Q: The starting design is a 64-residue minibinder: MEKRYSDMTDEEREARALELTGGRPRPQSRFLPLLPKKTPDDPSPAPYSREALRELREELARER

Its target is a DUF2750 domain-containing protein from Bacillus: MNEKELEMTLKLDPEKRYRYFIKKVVDYEEVWSLSNDKGWAISEDDNGTIQLHFWPTEEHAKQCSIEKWKGTYPESISLEDFVENWLPGMLEDKVGISIFFNNIDSVSIPISQVLSDIKDELENY

Predicted structure:
Amino acid sequence: MNEKELEMTLKLDPEKRYRYFIKKVVDYEEVWSLSNDKGWAISEDDNGTIQLHFWPTEEHAKQCSIEKWKGTYPESISLEDFVENWLPGMLEDKVGISIFFNNIDSVSIPISQVLSDIKDELENY
Amino acid sequence: MEKRYSDMTDEEREARALELTGGRPRPQSRFLPLLPKKTPDDPSPAPYSREALRELREELARER
């Protein structure tokens, strides 16, 4: 991904960043998070829900490895593992999902909707 | 039954976009300590330690 695409996508409105995420993860069949030897990057949303964070590319995740998440690094998750294990487990545990944080805001959406959107996008191929 | 994104009307997509908006000013998320990964001994399908999640939730509840 070139630097112009990186810069442009980071500045997209949340809805457009969500659409970019869905298309990109289905196209590349991988999802990115941040972690290190201490664990996965998480936050608490304004409703008190603990959420995990995901990005469409390594480069997008890397942009957020700063401040409180300094020392984390991008970690790839296969789309299959994401759909079959991560999302169902998070749904069972009531862990929220935060998509494409850009150091300003992110998309929070019900996990069932993310699953539906991924499956719908797969059918378009 | 979940409604597929492709089956939504334009009005439904606009309503969903409003729900999806994290809001530009002052996102309400706060950073938390990293959530430990599950250990090899953990039979859970979740990628994180469920015990650590429970302990974190108890700590956050005390802070409120």
């Amino acid at each position: 991904m070139n630097e112009k695409e990186l810069e442009m996508t980071l500045k997209l409105d949340p809805e457009k960043r969500y659409r970019y995420f869905i298309k990109k993860v289905v196209d590349y069949e991988e999802v990115w998070s941040l972690s290190n030897d201490k664990g996965w990057a998480i936050s608490e949303d304004d409703n008190g829900t603990i959420q995990l964070h995901f990005w469409p590319t390594e480069e997008h995740a890397k942009q957020c490895s700063i401040e409180k998440w300094k020392g984390t690094y991008p970690e790839s998750i296969s789309l299959e593992d994401f759909v079959e294990n991560w999302l169902p487990g998070m749904l069972e545990d009531k862990v929220g999902i935060s998509i494409f944080f850009n150091n300003i805001d992110s998309v929070s959406i019900p996990i069932s909707q993310v699953l539906s959107d991924i499956k719908d996008e797969l059918e378009n191929y | 039954m979940e409604k597929r994104y492709s089956d939504m009307t334009d009005e439904e997509r606009e309503a969903r976009a409003l729900e999806l908006t994290g809001g530009r000013p002052r996102p309400q998320s706060r950073f938390l300590p990293l959530l430990p990964k599950k250990t090899p001994d953990d039979p859970s399908p979740a990628p994180y330690s469920r015990e650590a999640l429970r302990e974190l939730r108890e700590e956050l509840a005390r802070e409120r």

How does the binder sit?

A: Every structure and outcome here is computed, not measured. The binder's first helix lies against target Glu15, Val107 and Ile109. An extended stretch follows, pairing its backbone with target Glu44, Ile42 and Trp40, and the second helix covers target Ile50 and Val95.

Q: Would the binder bind better or worse after Leu34Trp?

A: Worse, the prediction says. This loop leucine rests against target Lys38, Gly39, Trp40, Ala41 and Thr72. Tryptophan reaches target Asn36 and Trp69 but leaves Trp40, and the binder shifts, suggesting that the double ring is too bulky. The starting design remains the incumbent, the best so far and the basis for the next mutant.

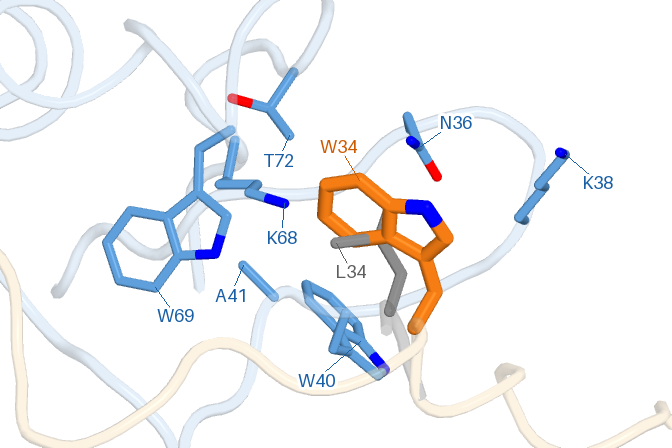
Leu34Trp near target Trp40 and Trp69, with the old side chain gray, the new one orange and target residues blue. Each close-up shows one of several predicted models, with close polar atoms joined by dashes; the description keeps to bonds found in a majority of the models.

Q: Would Leu60Val be a step backward?

A: Yes, predicted binding worsens. Leu60, in the second helix, makes hydrophobic contact with target Ile50. Valine only grazes target Glu44, and is probably too short to reach Ile50.

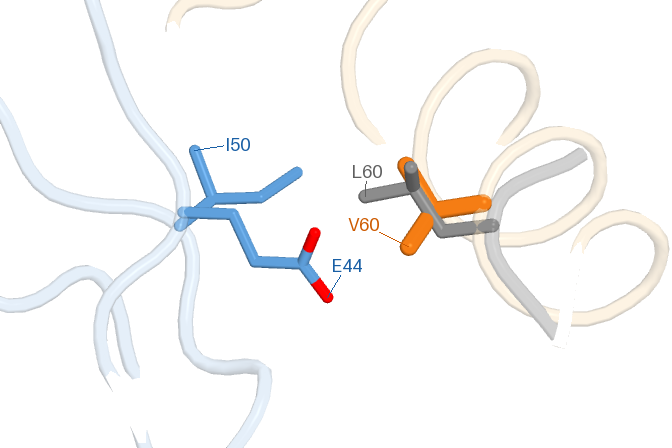
Leu60Val with target Glu44 and Ile50.

Q: Is the binder improved by Leu60Ala?

A: It appears not; modelled binding worsens. Alanine also gives up target Ile50. Binder Leu56 loses that contact too, and binder Leu32 loses its backbone hydrogen bond to target Ile42, so the shortening may loosen the surroundings.

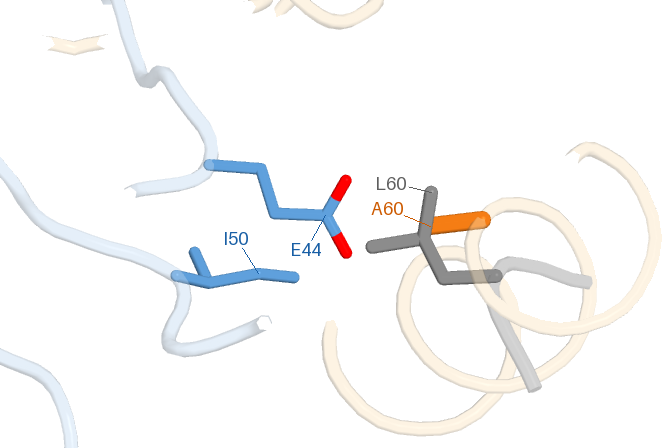
Leu60Ala with target Glu44 and Ile50.

Q: Would the Gln28Ile mutant bind better or worse than the incumbent?

A: Better, as computed. The loop glutamine only skims target Glu44, Asp45 and Asp46, whereas isoleucine settles against target Ser43, His53, Trp69 and Phe101. That largely aromatic patch plausibly suits a hydrophobic side chain. The binder's N-terminal loop also gains contacts with target Asp120 and Glu121. This swap is carried forward.

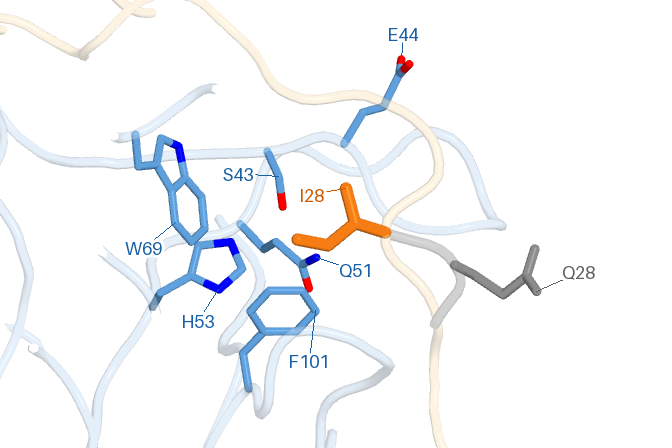
Gln28Ile near target His53, Trp69 and Phe101, with the old binder overlaid on the new pose.

Q: Does Arg26Pro represent an improvement?

A: No, a large predicted regression. In its loop, Arg26 forms a salt bridge with target Asp46 and backbone hydrogen bonds with target Ser106. Proline loses these, the pose moves, and distant binder Arg4 loses its salt bridge to target Glu123. Proline has no backbone NH to donate and restricts the chain's shape, either of which could break the pairing.

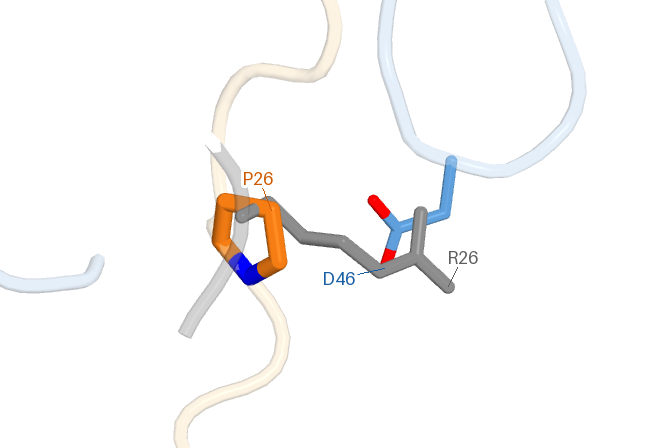
Arg26Pro beside target Asp46, with the old binder overlaid on the new pose.

Q: Would binding be better or worse after Ser29Ala?

A: Neither; it is expected to be similar. Both residues at this strand position touch target Asp45 and bond through the backbone to target Glu44, so the hydroxyl seems dispensable. A tie leaves the incumbent in place.

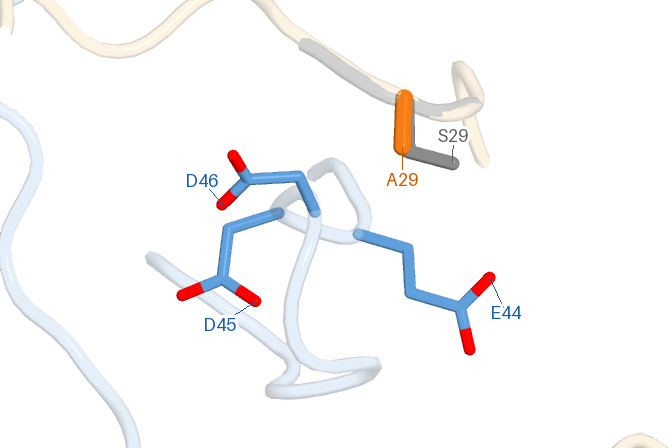
Ser29Ala with target Glu44, Asp45 and Asp46.

Q: Would Leu60Met set the binder back?

A: No, the prediction is more like standing still. Methionine keeps leucine's contact with target Ile50 and adds target Glu44. Taken with valine and alanine, this suggests that the position needs a nonpolar side chain long enough to reach Ile50.

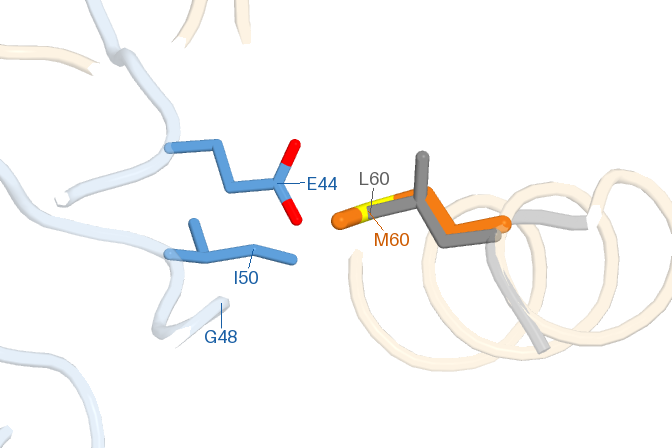
Leu60Met with target Glu44, Gly48 and Ile50.

Q: Is the binder improved by Tyr48Ile?

A: Apparently not; computed binding weakens. This loop tyrosine lies against target Leu52 and Asp93, hydrogen bonding to Asp93 and the backbone of target Gly89. Isoleucine retains only Leu52. The site seems to reward a ring with a polar tip, which isoleucine cannot imitate.

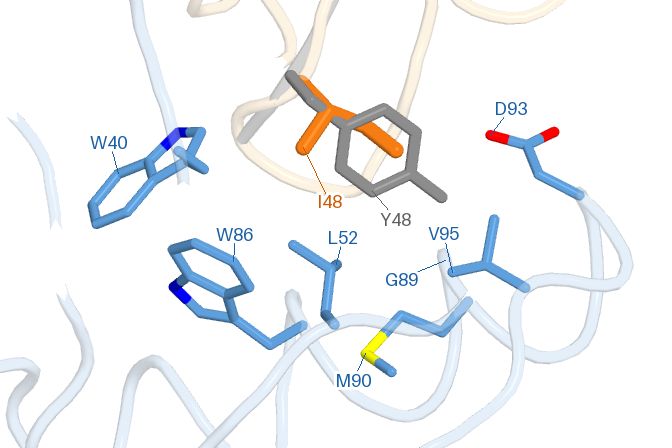
Tyr48Ile with target Leu52, Gly89 and Asp93.

Q: Would the Leu32Ala mutant bind better or worse than the incumbent?

A: Worse, by prediction. Just past the strand, Leu32 contacts target Ile42, Ser43, Glu44 and Ile50, and pairs its backbone with Ile42. Alanine loses all of this and meets target Lys68 instead. The leucine side chain probably holds the backbone where it can pair.

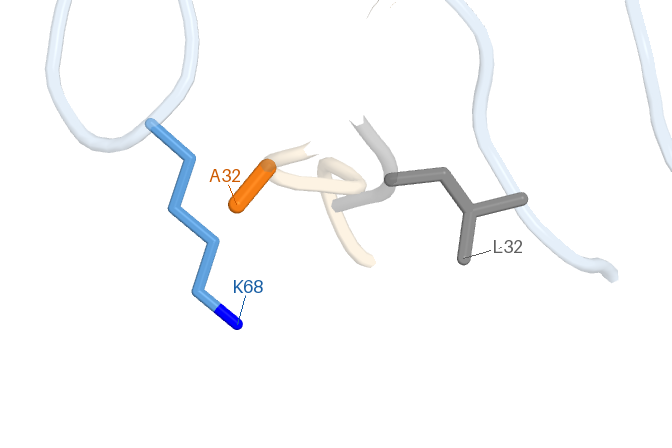
Leu32Ala beside target Lys68, with the old binder overlaid on the new pose.

Q: Does Thr21Ile represent an improvement?

A: No; modelled binding is neither better nor worse. This first-helix threonine only brushes target Val107, Ser108 and Ile109. Isoleucine sits more closely against target Pro14, Val107 and Ile109, but binder Arg26 loses part of its hydrogen bonding to target Ser106, perhaps offsetting the gain.

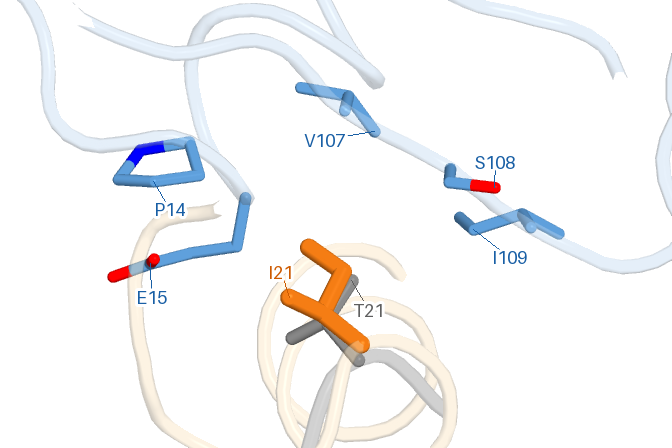
Thr21Ile with target Pro14, Val107 and Ile109.

Q: Would the binder bind better or worse after Pro25Gly?

A: Better, according to the prediction. The loop proline rests on target Pro14 and Asp105, while glycine hardly reaches them, so the contacts do not explain the gain. Glycine's flexibility might ease strain beside binder Arg26, but that is conjecture. The swap joins Gln28Ile in the incumbent.

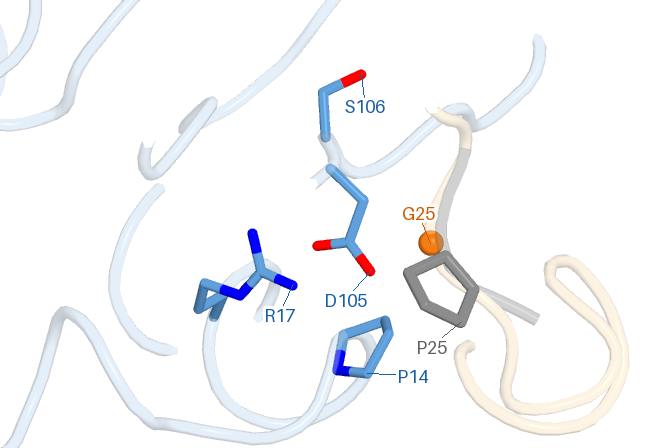
Pro25Gly with target Pro14, Asp105 and Ser106.

Q: Would Arg26Lys be a step backward?

A: No, predicted binding holds steady. Lysine gives up arginine's salt bridges with target Asp45 and Asp46, but touches target Asp45 and Ser108 and preserves the backbone bonds to target Ser106. Alongside the proline mutant, this suggests that the backbone matters more here than the salt bridges.

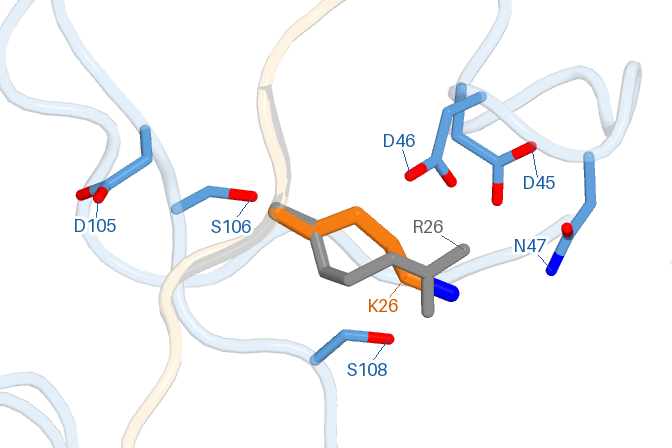
Arg26Lys with target Asp45, Asp46, Ser106 and Ser108.

Q: Is the binder improved by Leu34Phe?

A: It appears not; computed binding is about the same. Phenylalanine keeps all of leucine's partners and adds target Asn36 and Trp69. Unlike tryptophan, it stays against target Trp40, which may be why it is tolerated.

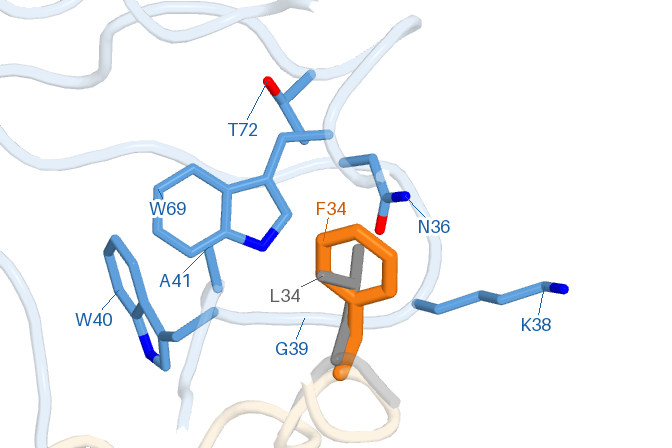
Leu34Phe with target Asn36, Trp40 and Trp69.

Q: Would the Arg4Lys mutant bind better or worse than the incumbent?

A: Neither; about the same is expected. In the N-terminal loop, Arg4 forms salt bridges with target Asp120 and Glu123 and a hydrogen bond to the Asp120 backbone. Lysine still touches Asp120 and bridges to Glu123, which seems sufficient.

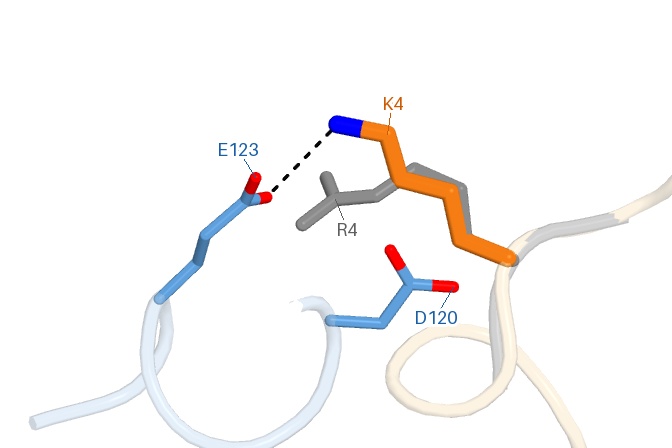
Arg4Lys with target Asp120 and Glu123.

Q: Does Arg30Thr represent an improvement?

A: No; the prediction is neither better nor worse. Threonine replaces arginine's salt bridge to target Glu44 with a hydrogen bond and keeps the backbone pairing. It generally suits strands, and the positive charge appears optional at this strand position.

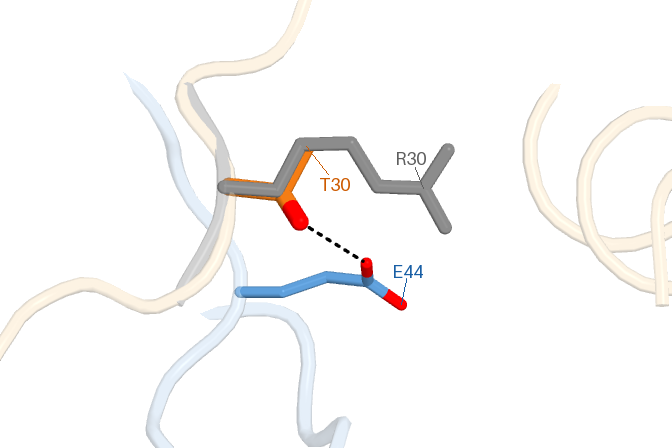
Arg30Thr beside target Glu44.

Q: Would binding be better or worse after Ser29Asp?

A: Neither; modelled binding is similar. Aspartate touches target Asp45 and puts a negative charge near target Glu44, which would ordinarily be unfavorable. The backbone bond to Glu44 survives, as it does with alanine, and is probably what counts.

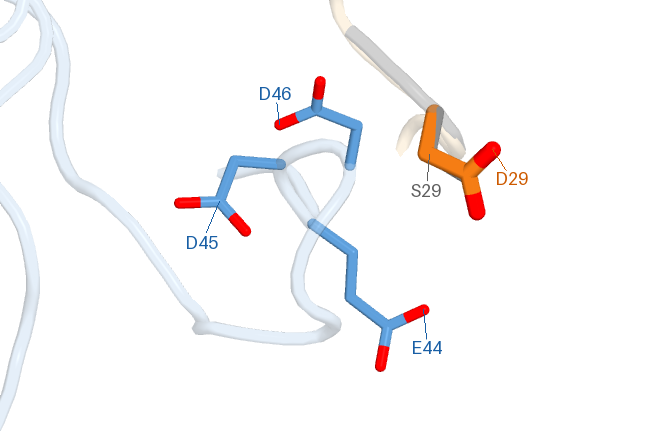
Ser29Asp with target Glu44, Asp45 and Asp46.

Q: Would Leu34Tyr be a step backward?

A: No, it stands still in the prediction. Like phenylalanine, tyrosine keeps leucine's contacts, including target Trp40, and adds target Asn36 and Trp69. A single ring seems to fit, though its extra contacts bring no evident benefit.

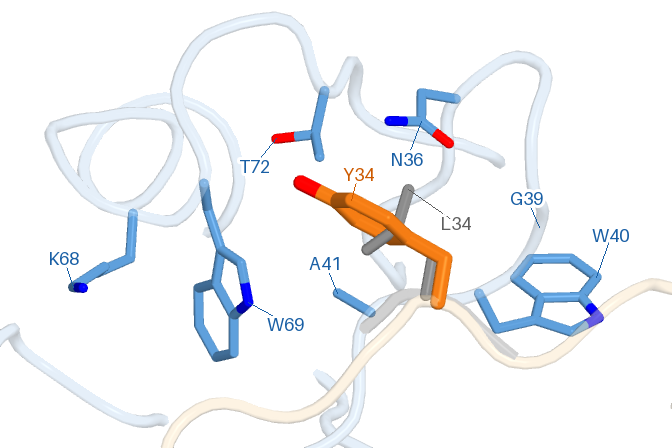
Leu34Tyr with target Asn36, Trp40 and Trp69.

Q: Is the binder improved by Ala17Lys?

A: It appears not; predicted binding is far worse. This first-helix alanine tucks against target Glu15 and Tyr18. Lysine keeps Tyr18 and gains a salt bridge to target Asp117, but leaves Glu15. Binder Arg4 also loses its salt bridge to target Asp120, and binder Tyr5 comes off target Ile22. The long, charged side chain probably crowds a snug site and disturbs the N-terminal loop.

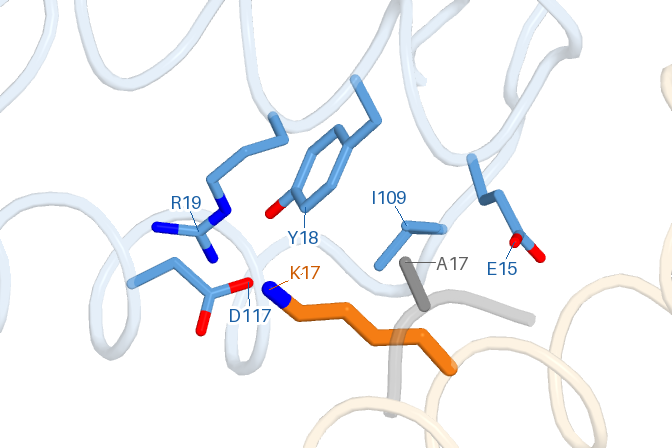
Ala17Lys with target Glu15, Tyr18 and Asp117.

Q: Which design comes out best overall?

A: The one carrying Gln28Ile and Pro25Gly, which has a confidently modelled interface and is predicted to bind far better than the start: MEKRYSDMTDEEREARALELTGGRGRPISRFLPLLPKKTPDDPSPAPYSREALRELREELARER

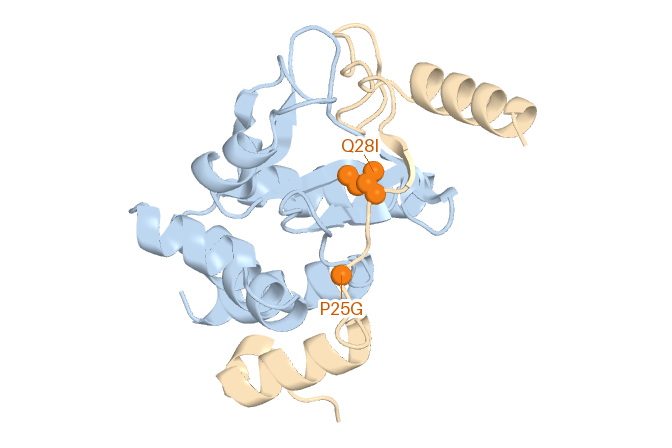
The final complex, with the target pale blue, the binder pale orange and the Pro25Gly and Gln28Ile positions as orange spheres.

Q: What does this target want from a binder?

A: The predictions favor backbone pairing supported by well-fitted hydrophobic side chains. On the binder, that means isoleucine at 28 for the target's aromatic patch, leucine at 32, and leucine or methionine at 60 to reach target Ile50. They also favor tyrosine at 48 for its hydrogen bonds, a small alanine at 17, glycine over proline at 25, and a backbone at 26 that can pair with target Ser106.

Binder positions 4, 21, 29 and 30 tolerate the swaps tried, and 34 accepts leucine, phenylalanine or tyrosine. The predictions argue most strongly against proline at 26 and lysine at 17, and also against tryptophan at 34, isoleucine at 48 and shorter side chains at 32 or 60.